# Reworking a Two-Helix Minibinder on an FHA Domain-Containing Protein

The binder described here covers a largely helical surface of its target, an FHA domain-containing protein from Cyanobacteriota. That surface is mostly greasy, with aromatic and aliphatic side chains exposed along the helices, and a few charged and polar residues lie among them. A loop borders the patch. The binder is a minibinder of 65 residues whose two helices both touch the target. All structures and binding effects below come from computation; none has been measured in a laboratory.

Target sequence: MKKSAGNVISDNVLSLPWDALFNNVENDFDVANTVADSILKAKDRCQITPFYVQAVIANSSVFLVSNTGSSETLHLTHAGTCWLLGKSGTCALPVADSTVDPCHAVIRCTPESGFFIADVGSQAGTRLNRRRLVPQKRQALRDGDMIELGELVLEFFVDNFDRVKDPLDACEITYTGYEITYTGMETYPGS

Starting binder sequence: SDWIREGVIELLEEILEKAQKYEKELEREKKIANGEEREFIKQQIKKLRKMMKNNKKKIKDLKAQ

Here is the predicted structure of the unmutated complex.
Amino acid sequence: MKKSAGNVISDNVLSLPWDALFNNVENDFDVANTVADSILKAKDRCQITPFYVQAVIANSSVFLVSNTGSSETLHLTHAGTCWLLGKSGTCALPVADSTVDPCHAVIRCTPESGFFIADVGSQAGTRLNRRRLVPQKRQALRDGDMIELGELVLEFFVDNFDRVKDPLDACEITYTGYEITYTGMETYPGS
Amino acid sequence: SDWIREGVIELLEEILEKAQKYEKELEREKKIANGEEREFIKQQIKKLRKMMKNNKKKIKDLKAQ
């Protein structure tokens, strides 16, 4: 789909936090290319809904990519371990849906345990694979999971470029993310 | 979709632009570096040029779709 140049804010391309991608020059090009490859693959993975959040793990960093915001836009987060989802402009992943709270849910990752999701006390609630989450209680989040934020349905995917593929190396545990900063998102109770 | 492909093309073009600027910086540093430092910088330039070549091909392929 192509928007007219005369009447449309041409924001149908990636909204990228370039500073986060290029803070380390030697690694930024490889990570940026990895993110680009992952974005191209994400559109083919959706089974139930056109909306998604994709975690990209590259060079010991974790980024999230989503298409849940404004029409025909993609959002890429800073590398991190904790991301707020909601309508508020302060969220790492904006969600443009009338049933979604300004601050609705949070996704976290740790090297030891992978990805988690928690509802932050939203009015409409959050469901993971059709089961309603207890507010503020974290639940494991896996590749291919279905998430409902209020009435918005999205799928969660993981694209791990750091994973060891050699069978002899399969005994080693590959951590999927690093903590980069605490931003206040770490002060709410863990689930 | 056309807008996702266009977005990725723009990302790859931005990566190339930044890489070209970095390549020029490395060439300047190479001119003043001594033997061991110069050799290290030569390897970095080679790696960067390979990545840029690959990205140019990706952009060409995406535009042809």
């Amino acid at each position: 789909m192509k928007k007219s140049a005369g009447n449309v804010i041409s924001d149908n391309v990636l909204s990228l936090p370039w500073d986060a991608l290029f803070n380390n020059v030697e690694n930024d090009f490889d990570v940026a290319n990895t993110v680009a490859d992952s974005i191209l693959k994400a559109k083919d993975r959706c089974q139930i809904t056109p909306f998604y959040v994709q975690a990209v793990i590259a060079n010991s960093s974790v980024f999230l990519v989503s298409n849940t915001g404004s029409s025909e836009t993609l959002h890429l987060t800073h590398a991190g371990t904790c991301w707020l989802l909601g309508k508020s402009g302060t969220c790492a992943l904006p969600v443009a849906d009338s049933t979604v709270d300004p601050c609705h849910a949070v996704i976290r990752c740790t090297p030891e345990s992978g990805f988690f999701i928690a509802d932050v006390g939203s009015q409409a609630g959050t469901r993971l694979n059709r089961r309603r989450l207890v507010p503020q209680k974290r639940q494991a989040l896996r590749d291919g999971d279905m998430i409902e934020l209020g009435e918005l349905v999205l799928e969660f995917f993981v694209d791990n470029f750091d994973r060891v593929k050699d069978p002899l190396d399969a005994c080693e545990i590959t951590y999927t993310g690093y903590e980069i900063t605490y931003t206040g998102m770490e002060t709410y109770p863990g689930s | 979709s056309d807008w996702i492909r266009e977005g990725v093309i723009e990302l790859l073009e931005e990566i190339l632009e930044k890489a070209q600027k970095y390549e020029k910086e490395l060439e300047r540093e190479k001119k003043i570096a001594n033997g061991e430092e110069r050799e290290f910088i030569k390897q970095q330039i080679k790696k960067l040029r390979k990545m840029m070549k690959n990205n140019k091909k990706k952009i060409k392929d995406l535009k042809a779709q």

In the starting model, helix 1 of the binder does most of the work. Its Trp3 lies against the target loop at Glu72, Thr73 and Leu74, while Val8, Leu11, Leu12 and Ile15 follow the target's helices, and Ala19 and Tyr22 reach Phe29. Helix 2 adds Leu48 and Met51 against the same Phe29, Asn55 hydrogen-bonded to the target's Asn33, Lys58 in a salt bridge with Asp37, and Leu62 on Leu40. Each trial changes one or two binder residues in the current lead, which at first is this starting design.

1. The first trial makes two replacements in helix 1: aspartate in place of Glu14 and leucine in place of Ile15. The pair is predicted to destabilize the complex badly, so the starting design remains the current lead. Before the change, Glu14 touches the target's Trp18, and Ile15 sits against Ala32 and Asn33. Afterwards the model finds no placement it can trust. Both replacements keep the general character of the side chain, so shape may matter here, but the trial cannot say which one does the harm.

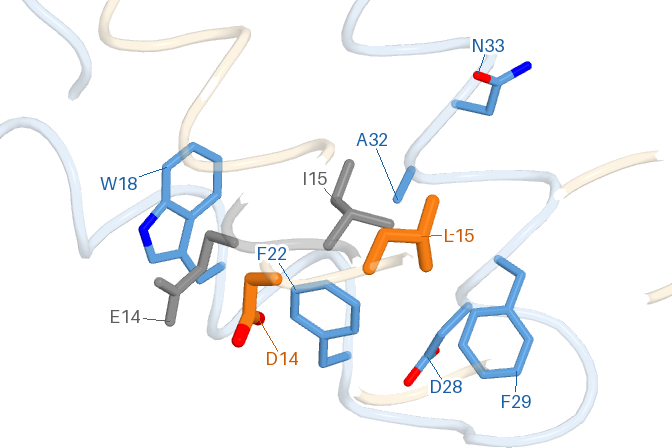
Aspartate in place of Glu14 and leucine in place of Ile15, with the old side chains in gray, the new ones in orange and target residues including Trp18, Phe29, Ala32 and Asn33 in blue. These views use one predicted model apiece and draw its polar contacts as dashes; some don't hold up in repeat predictions, and the text doesn't count them.

2. Lysine in place of Glu14 is combined with histidine in place of Lys47, on helix 2. Computed binding hardly moves, and the lead is kept. Lys14 still lies against the target's Trp18, though the pose shifts. His47 has no lasting contact, where Lys47 had only a marginal one with Asp30. Elsewhere Tyr22 gains Asn27 and Met51 gains Asn33, while Lys18 loses Trp18. A negative charge at position 14 is probably not essential, since the long lysine chain can also rest on the tryptophan.

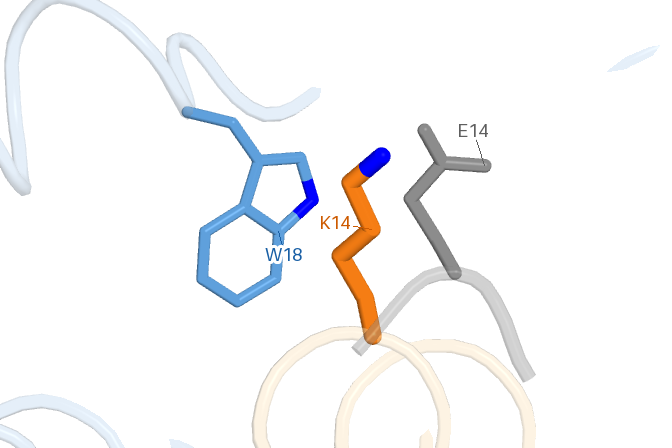
Lysine in place of Glu14, beside the target's Trp18.

3. Next come glutamine in place of Leu11, in the middle of helix 1, and arginine in place of Lys58, on helix 2. Together they rank far worse in the predictions, and the lead stands. Leu11 had been buried among the target's Leu14, Leu16, Trp18 and Ala36, and Lys58 had paired with Asp37. No reliable pose survives. Polar glutamine suits a greasy pocket poorly, which is a likely reason, but arginine's share remains unknown.

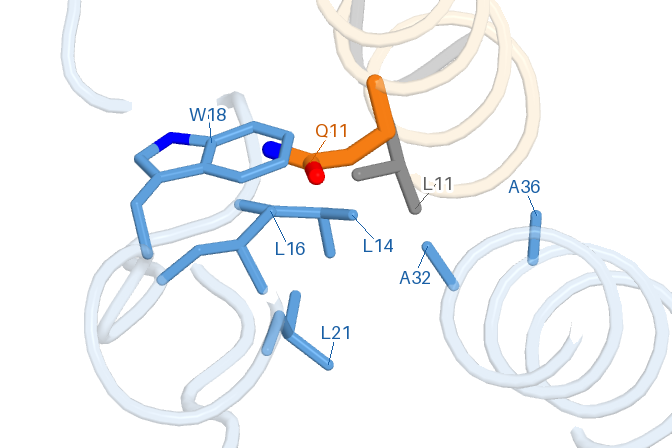
Glutamine in place of Leu11, laid onto the earlier design's pose, near the target's Leu14, Leu16, Trp18 and Ala36.

4. Here Leu11 is changed alone, to lysine. The variant scores far below the current lead, which is therefore unchanged. The same four target residues, Leu14, Leu16, Trp18 and Ala36, lose their leucine partner, and the model cannot settle on a pose. With no second replacement to share the blame, the loss belongs to this position. The likely reason is that a charged side chain is costly to bury among nonpolar neighbors.

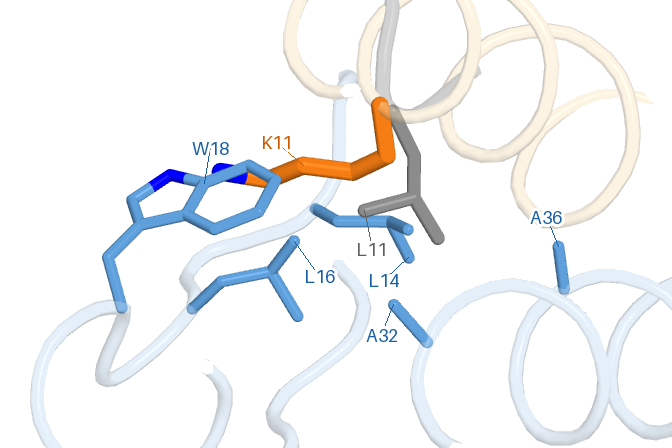
Lysine in place of Leu11, laid onto the earlier design's pose, with the target's Leu14, Trp18 and Ala36 among the residues drawn.

5. This trial puts tyrosine in place of Lys58, again as a single change. A large predicted loss follows, and the design is not carried forward. In the lead, Lys58 forms a salt bridge with the target's Asp37; in the variant, no dependable pose is found. Tyrosine carries no positive charge to answer the aspartate, which probably accounts for much of the effect.

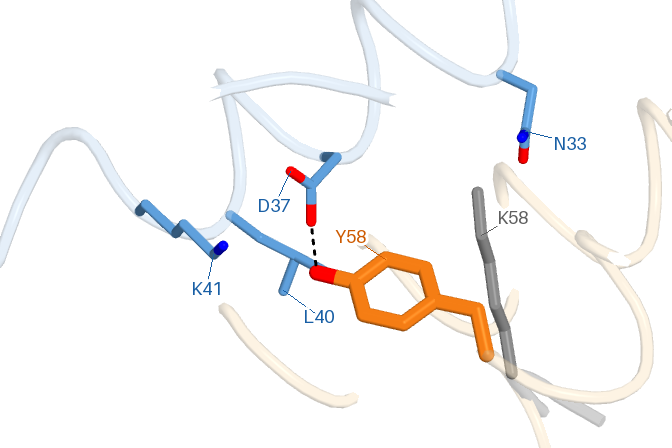
Tyrosine in place of Lys58, near the target's Asn33, Asp37, Leu40 and Lys41.

6. Lysine replaces Gln20 on helix 1. The variant scores level with the current lead, which stays in place. Neither side chain holds a steady contact with the target. Two contacts elsewhere disappear, Leu11 with Leu14 and Lys18 with Trp18, without any visible cost in the ranking. A position that faces away from the target can plausibly accept a charge.

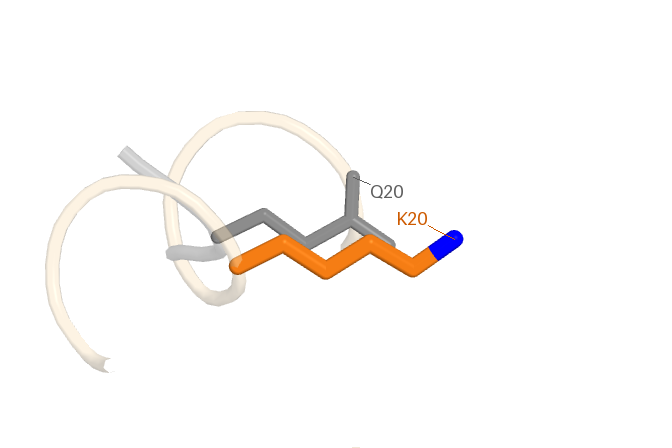
Lysine in place of Gln20, with no target residue close enough to be drawn.

7. Leucine is tried in place of Tyr22, toward the far end of helix 1. It ranks worse, a plain loss rather than a drastic one, and the lead is retained. Tyr22 rests on the target's Val25 and Phe29, but with leucine the model gives no pose worth trusting. Leucine is still greasy, so what is missed may be the size or the aromatic ring of tyrosine, which can stack with phenylalanine.

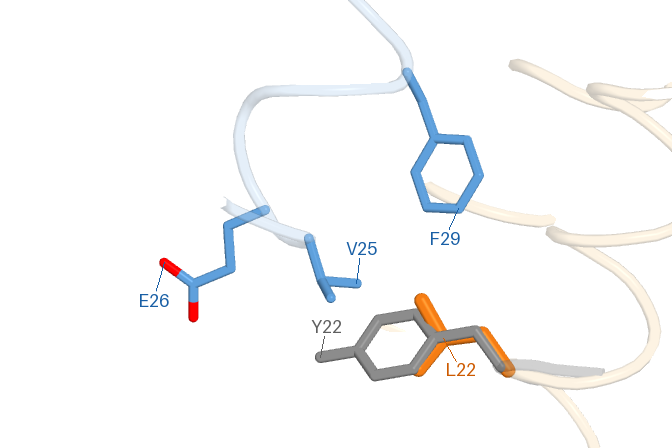
Leucine in place of Tyr22, laid onto the earlier design's pose, near the target's Val25, Glu26 and Phe29.

8. Near the start of helix 1, tyrosine takes the place of Trp3. This replacement is predicted to stabilize the complex by a large margin, and the variant becomes the current lead. Tyr3 keeps the contacts with the target's Glu72, Thr73 and Leu74, and adds both packing and a hydrogen bond to Asn67. Nearby Ile4 gains Leu74, while Leu11 gives up Leu14. The probable advantage is that tyrosine remains aromatic yet offers a hydroxyl group to a polar neighbor.

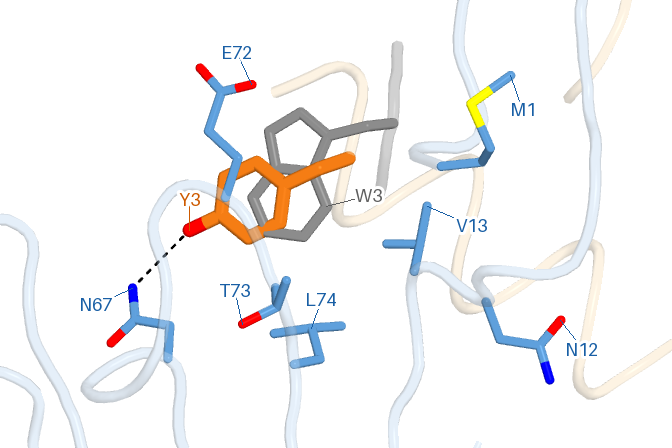
Tyrosine in place of Trp3, with the target's Asn67, Glu72, Thr73 and Leu74 among the residues drawn.

9. Working now from the Tyr3 design, this trial places leucine at position 10 instead of glutamate. Computed binding is essentially unchanged, and Glu10 is kept. In the lead, Glu10 lies against the target's Lys3; Leu10 makes no steady contact at all. Because losing that contact costs nothing visible, it probably contributes little, even though the charges are opposite.

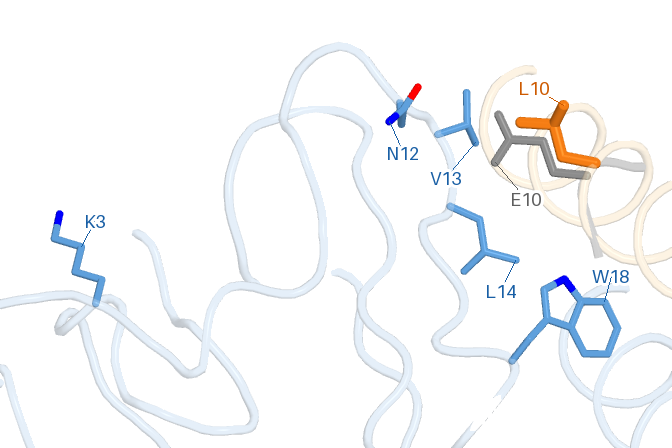
Leucine in place of Glu10, with the target's Lys3, Val13, Leu14 and Trp18 among the residues drawn.

10. On helix 2, tryptophan stands in for Leu48. Computed binding goes down sharply, and the lead does not change. Leu48 packs against the target's Phe29, whereas Trp48 touches Phe22 instead and the whole pose shifts. Ile4 gains Leu40 and Glu14 gains Leu14, but Ile15 loses Asn33 and Tyr22 loses Phe29. Tryptophan is much larger than leucine, and the likeliest reading is that it does not fit without displacing its neighbors.

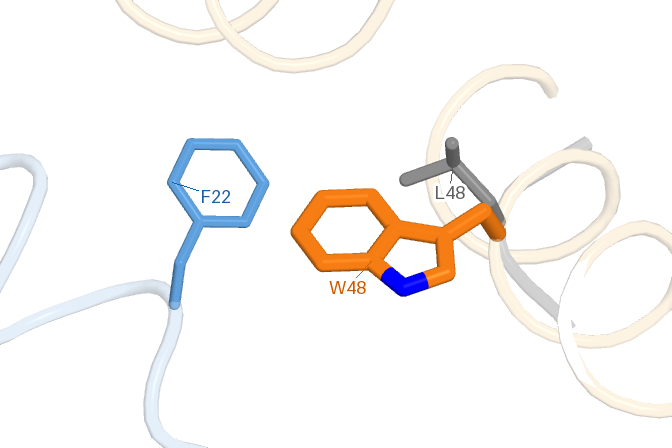
Tryptophan in place of Leu48, with the old binder laid onto the new pose, near the target's Phe22.

11. Alanine replaces Ile4 in this trial. The result is a predicted loss of ordinary size, so Ile4 stays in the lead. The isoleucine packs on the target's Ile39, Lys43 and Leu74; the alanine only grazes the same three. The simplest inference is that alanine is too small to fill the space.

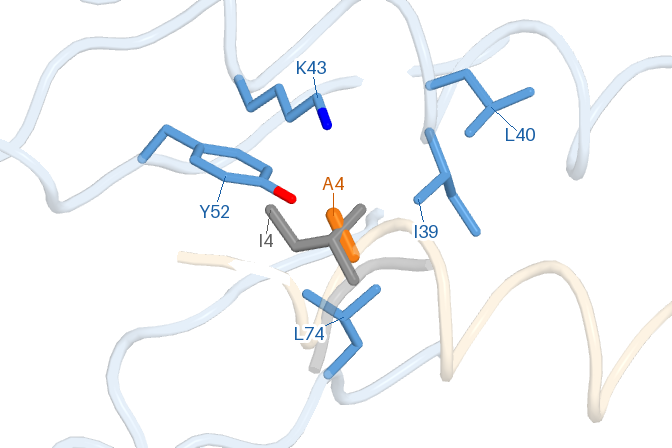
Alanine in place of Ile4, with the target's Ile39, Lys43 and Leu74 among the residues drawn.

12. Two helix 2 positions change together: phenylalanine in place of Leu48 and isoleucine in place of Leu62. The pair scores below the current lead, which is left as it was. Phe48 still packs on the target's Phe29, and Ile62 still packs on Leu40, so the direct contacts do not explain the drop. One change lies elsewhere: the binder's Arg5 now comes close to the target's Lys43, and repulsion between these like charges may contribute.

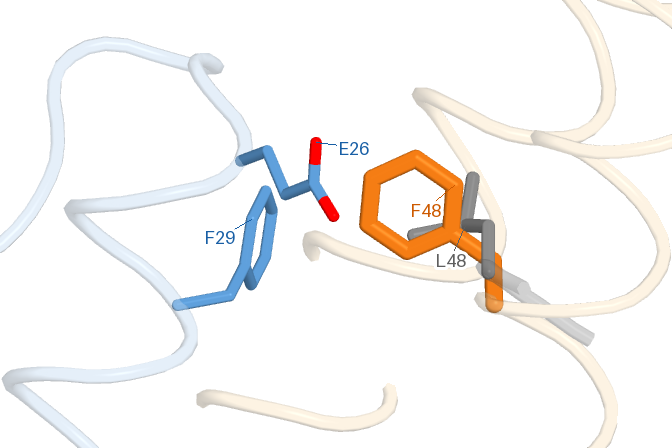
Phenylalanine in place of Leu48, near the target's Glu26 and Phe29.

13. Alanine in place of Gly7 is paired with leucine in place of Glu27, both on helix 1. The double variant ranks better, a clear predicted gain, and takes over as the current lead. The contacts say little about why. Ala7 makes only slight contact with the target's Leu14 and Leu74, where Gly7 just reached Leu14, and position 27 has no steady contact before or after. Alanine generally favors a helix more than glycine does, so a steadier helix may help, but the two replacements are not separated.

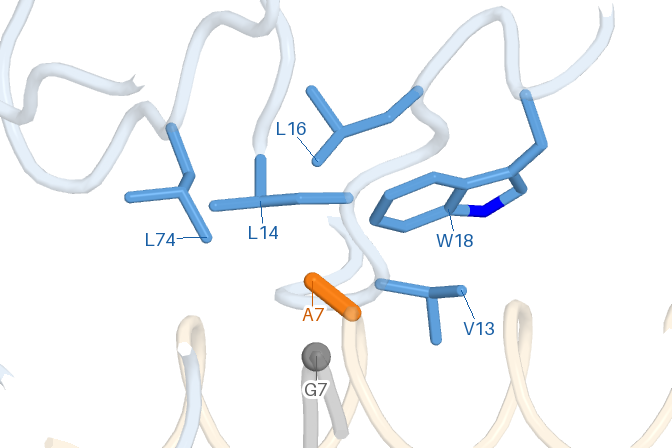
Alanine in place of Gly7, with the target's Val13, Leu14, Trp18 and Leu74 among the residues drawn.

14. Starting from the design with Ala7 and Leu27, this trial puts methionine in place of Val8 and tryptophan in place of Leu11. The pair is predicted to destabilize the complex severely, and neither is adopted. Val8 had packed on the target's Ala36, Ile39 and Leu40, and Leu11 on Trp18 and Ala36; the model now offers no convincing pose. Both newcomers are nonpolar but larger, so crowding is a reasonable suspicion, with the blame undivided.

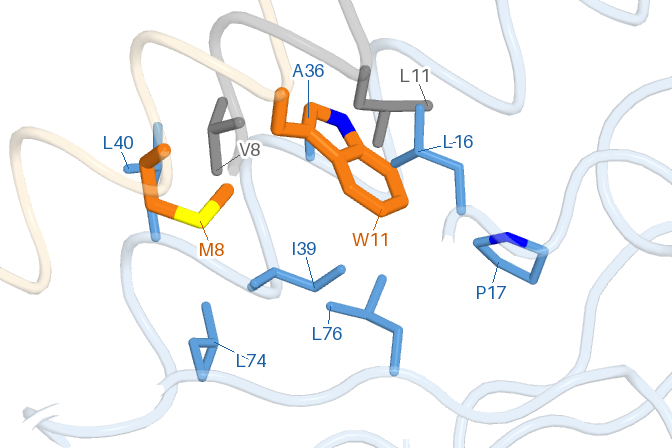
Methionine in place of Val8 and tryptophan in place of Leu11, with the target's Ala36, Ile39, Leu40 and Leu74 among the residues drawn.

15. Lysine replaces Glu25 on helix 1. The predictions show no real difference, and the lead is kept. Neither residue holds a steady contact with the target, and the one recorded loss is between Val8 and Ala36. Reversing a charge probably matters little where the side chain does not meet the target.

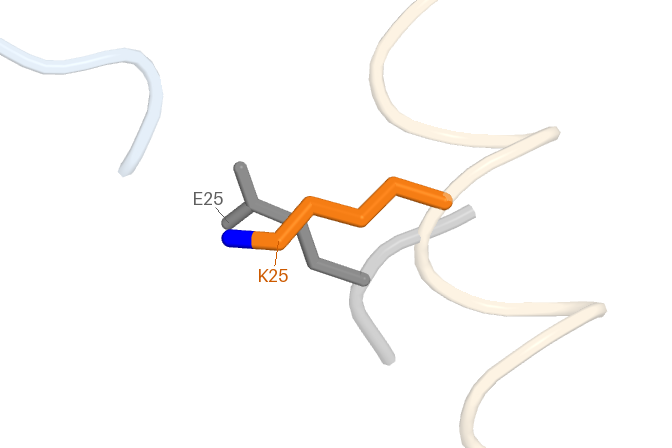
Lysine in place of Glu25, with no target residue close enough to be drawn.

The best design overall is therefore the lead from trial 13, which carries Tyr3, Ala7 and Leu27 and is predicted to bind far better than the starting design.

Final binder sequence: SDYIREAVIELLEEILEKAQKYEKELLREKKIANGEEREFIKQQIKKLRKMMKNNKKKIKDLKAQ

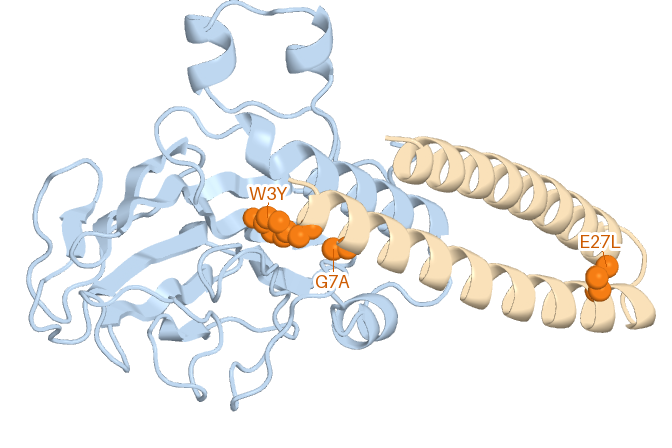
The whole final complex, with the target in pale blue, the binder in pale orange and the side chains that differ from the start as orange spheres.

What does this target want from a binder? The predictions favor a greasy stripe along helix 1, matched in size to the target's helices. At position 11, leucine against Trp18 and Ala36 is the safest choice: lysine alone fails there, and glutamine and tryptophan fail in company with other changes. Position 4 favors isoleucine over the smaller alanine. Position 22 favors tyrosine over leucine beside Phe29, and position 3 favors tyrosine over tryptophan, next to Asn67 and the loop at Glu72 to Leu74.

On helix 2, position 48 favors leucine on Phe29. Tryptophan is clearly disfavored, while phenylalanine was tested only alongside a change at position 62. Position 58 wants a positive charge facing Asp37; lysine serves, tyrosine does not, and arginine has not been tested by itself.

Positions 10, 20 and 25 tolerate the replacements tried, which makes them sensible places to adjust other properties. Some questions stay open: which of Ala7 and Leu27 brings the gain, and which member of the pairs at positions 14 and 15, or 8 and 11, does the damage. Above all, the predictions advise against burying charge in the greasy stripe, forcing oversized side chains into it, or giving up the partner of Asp37.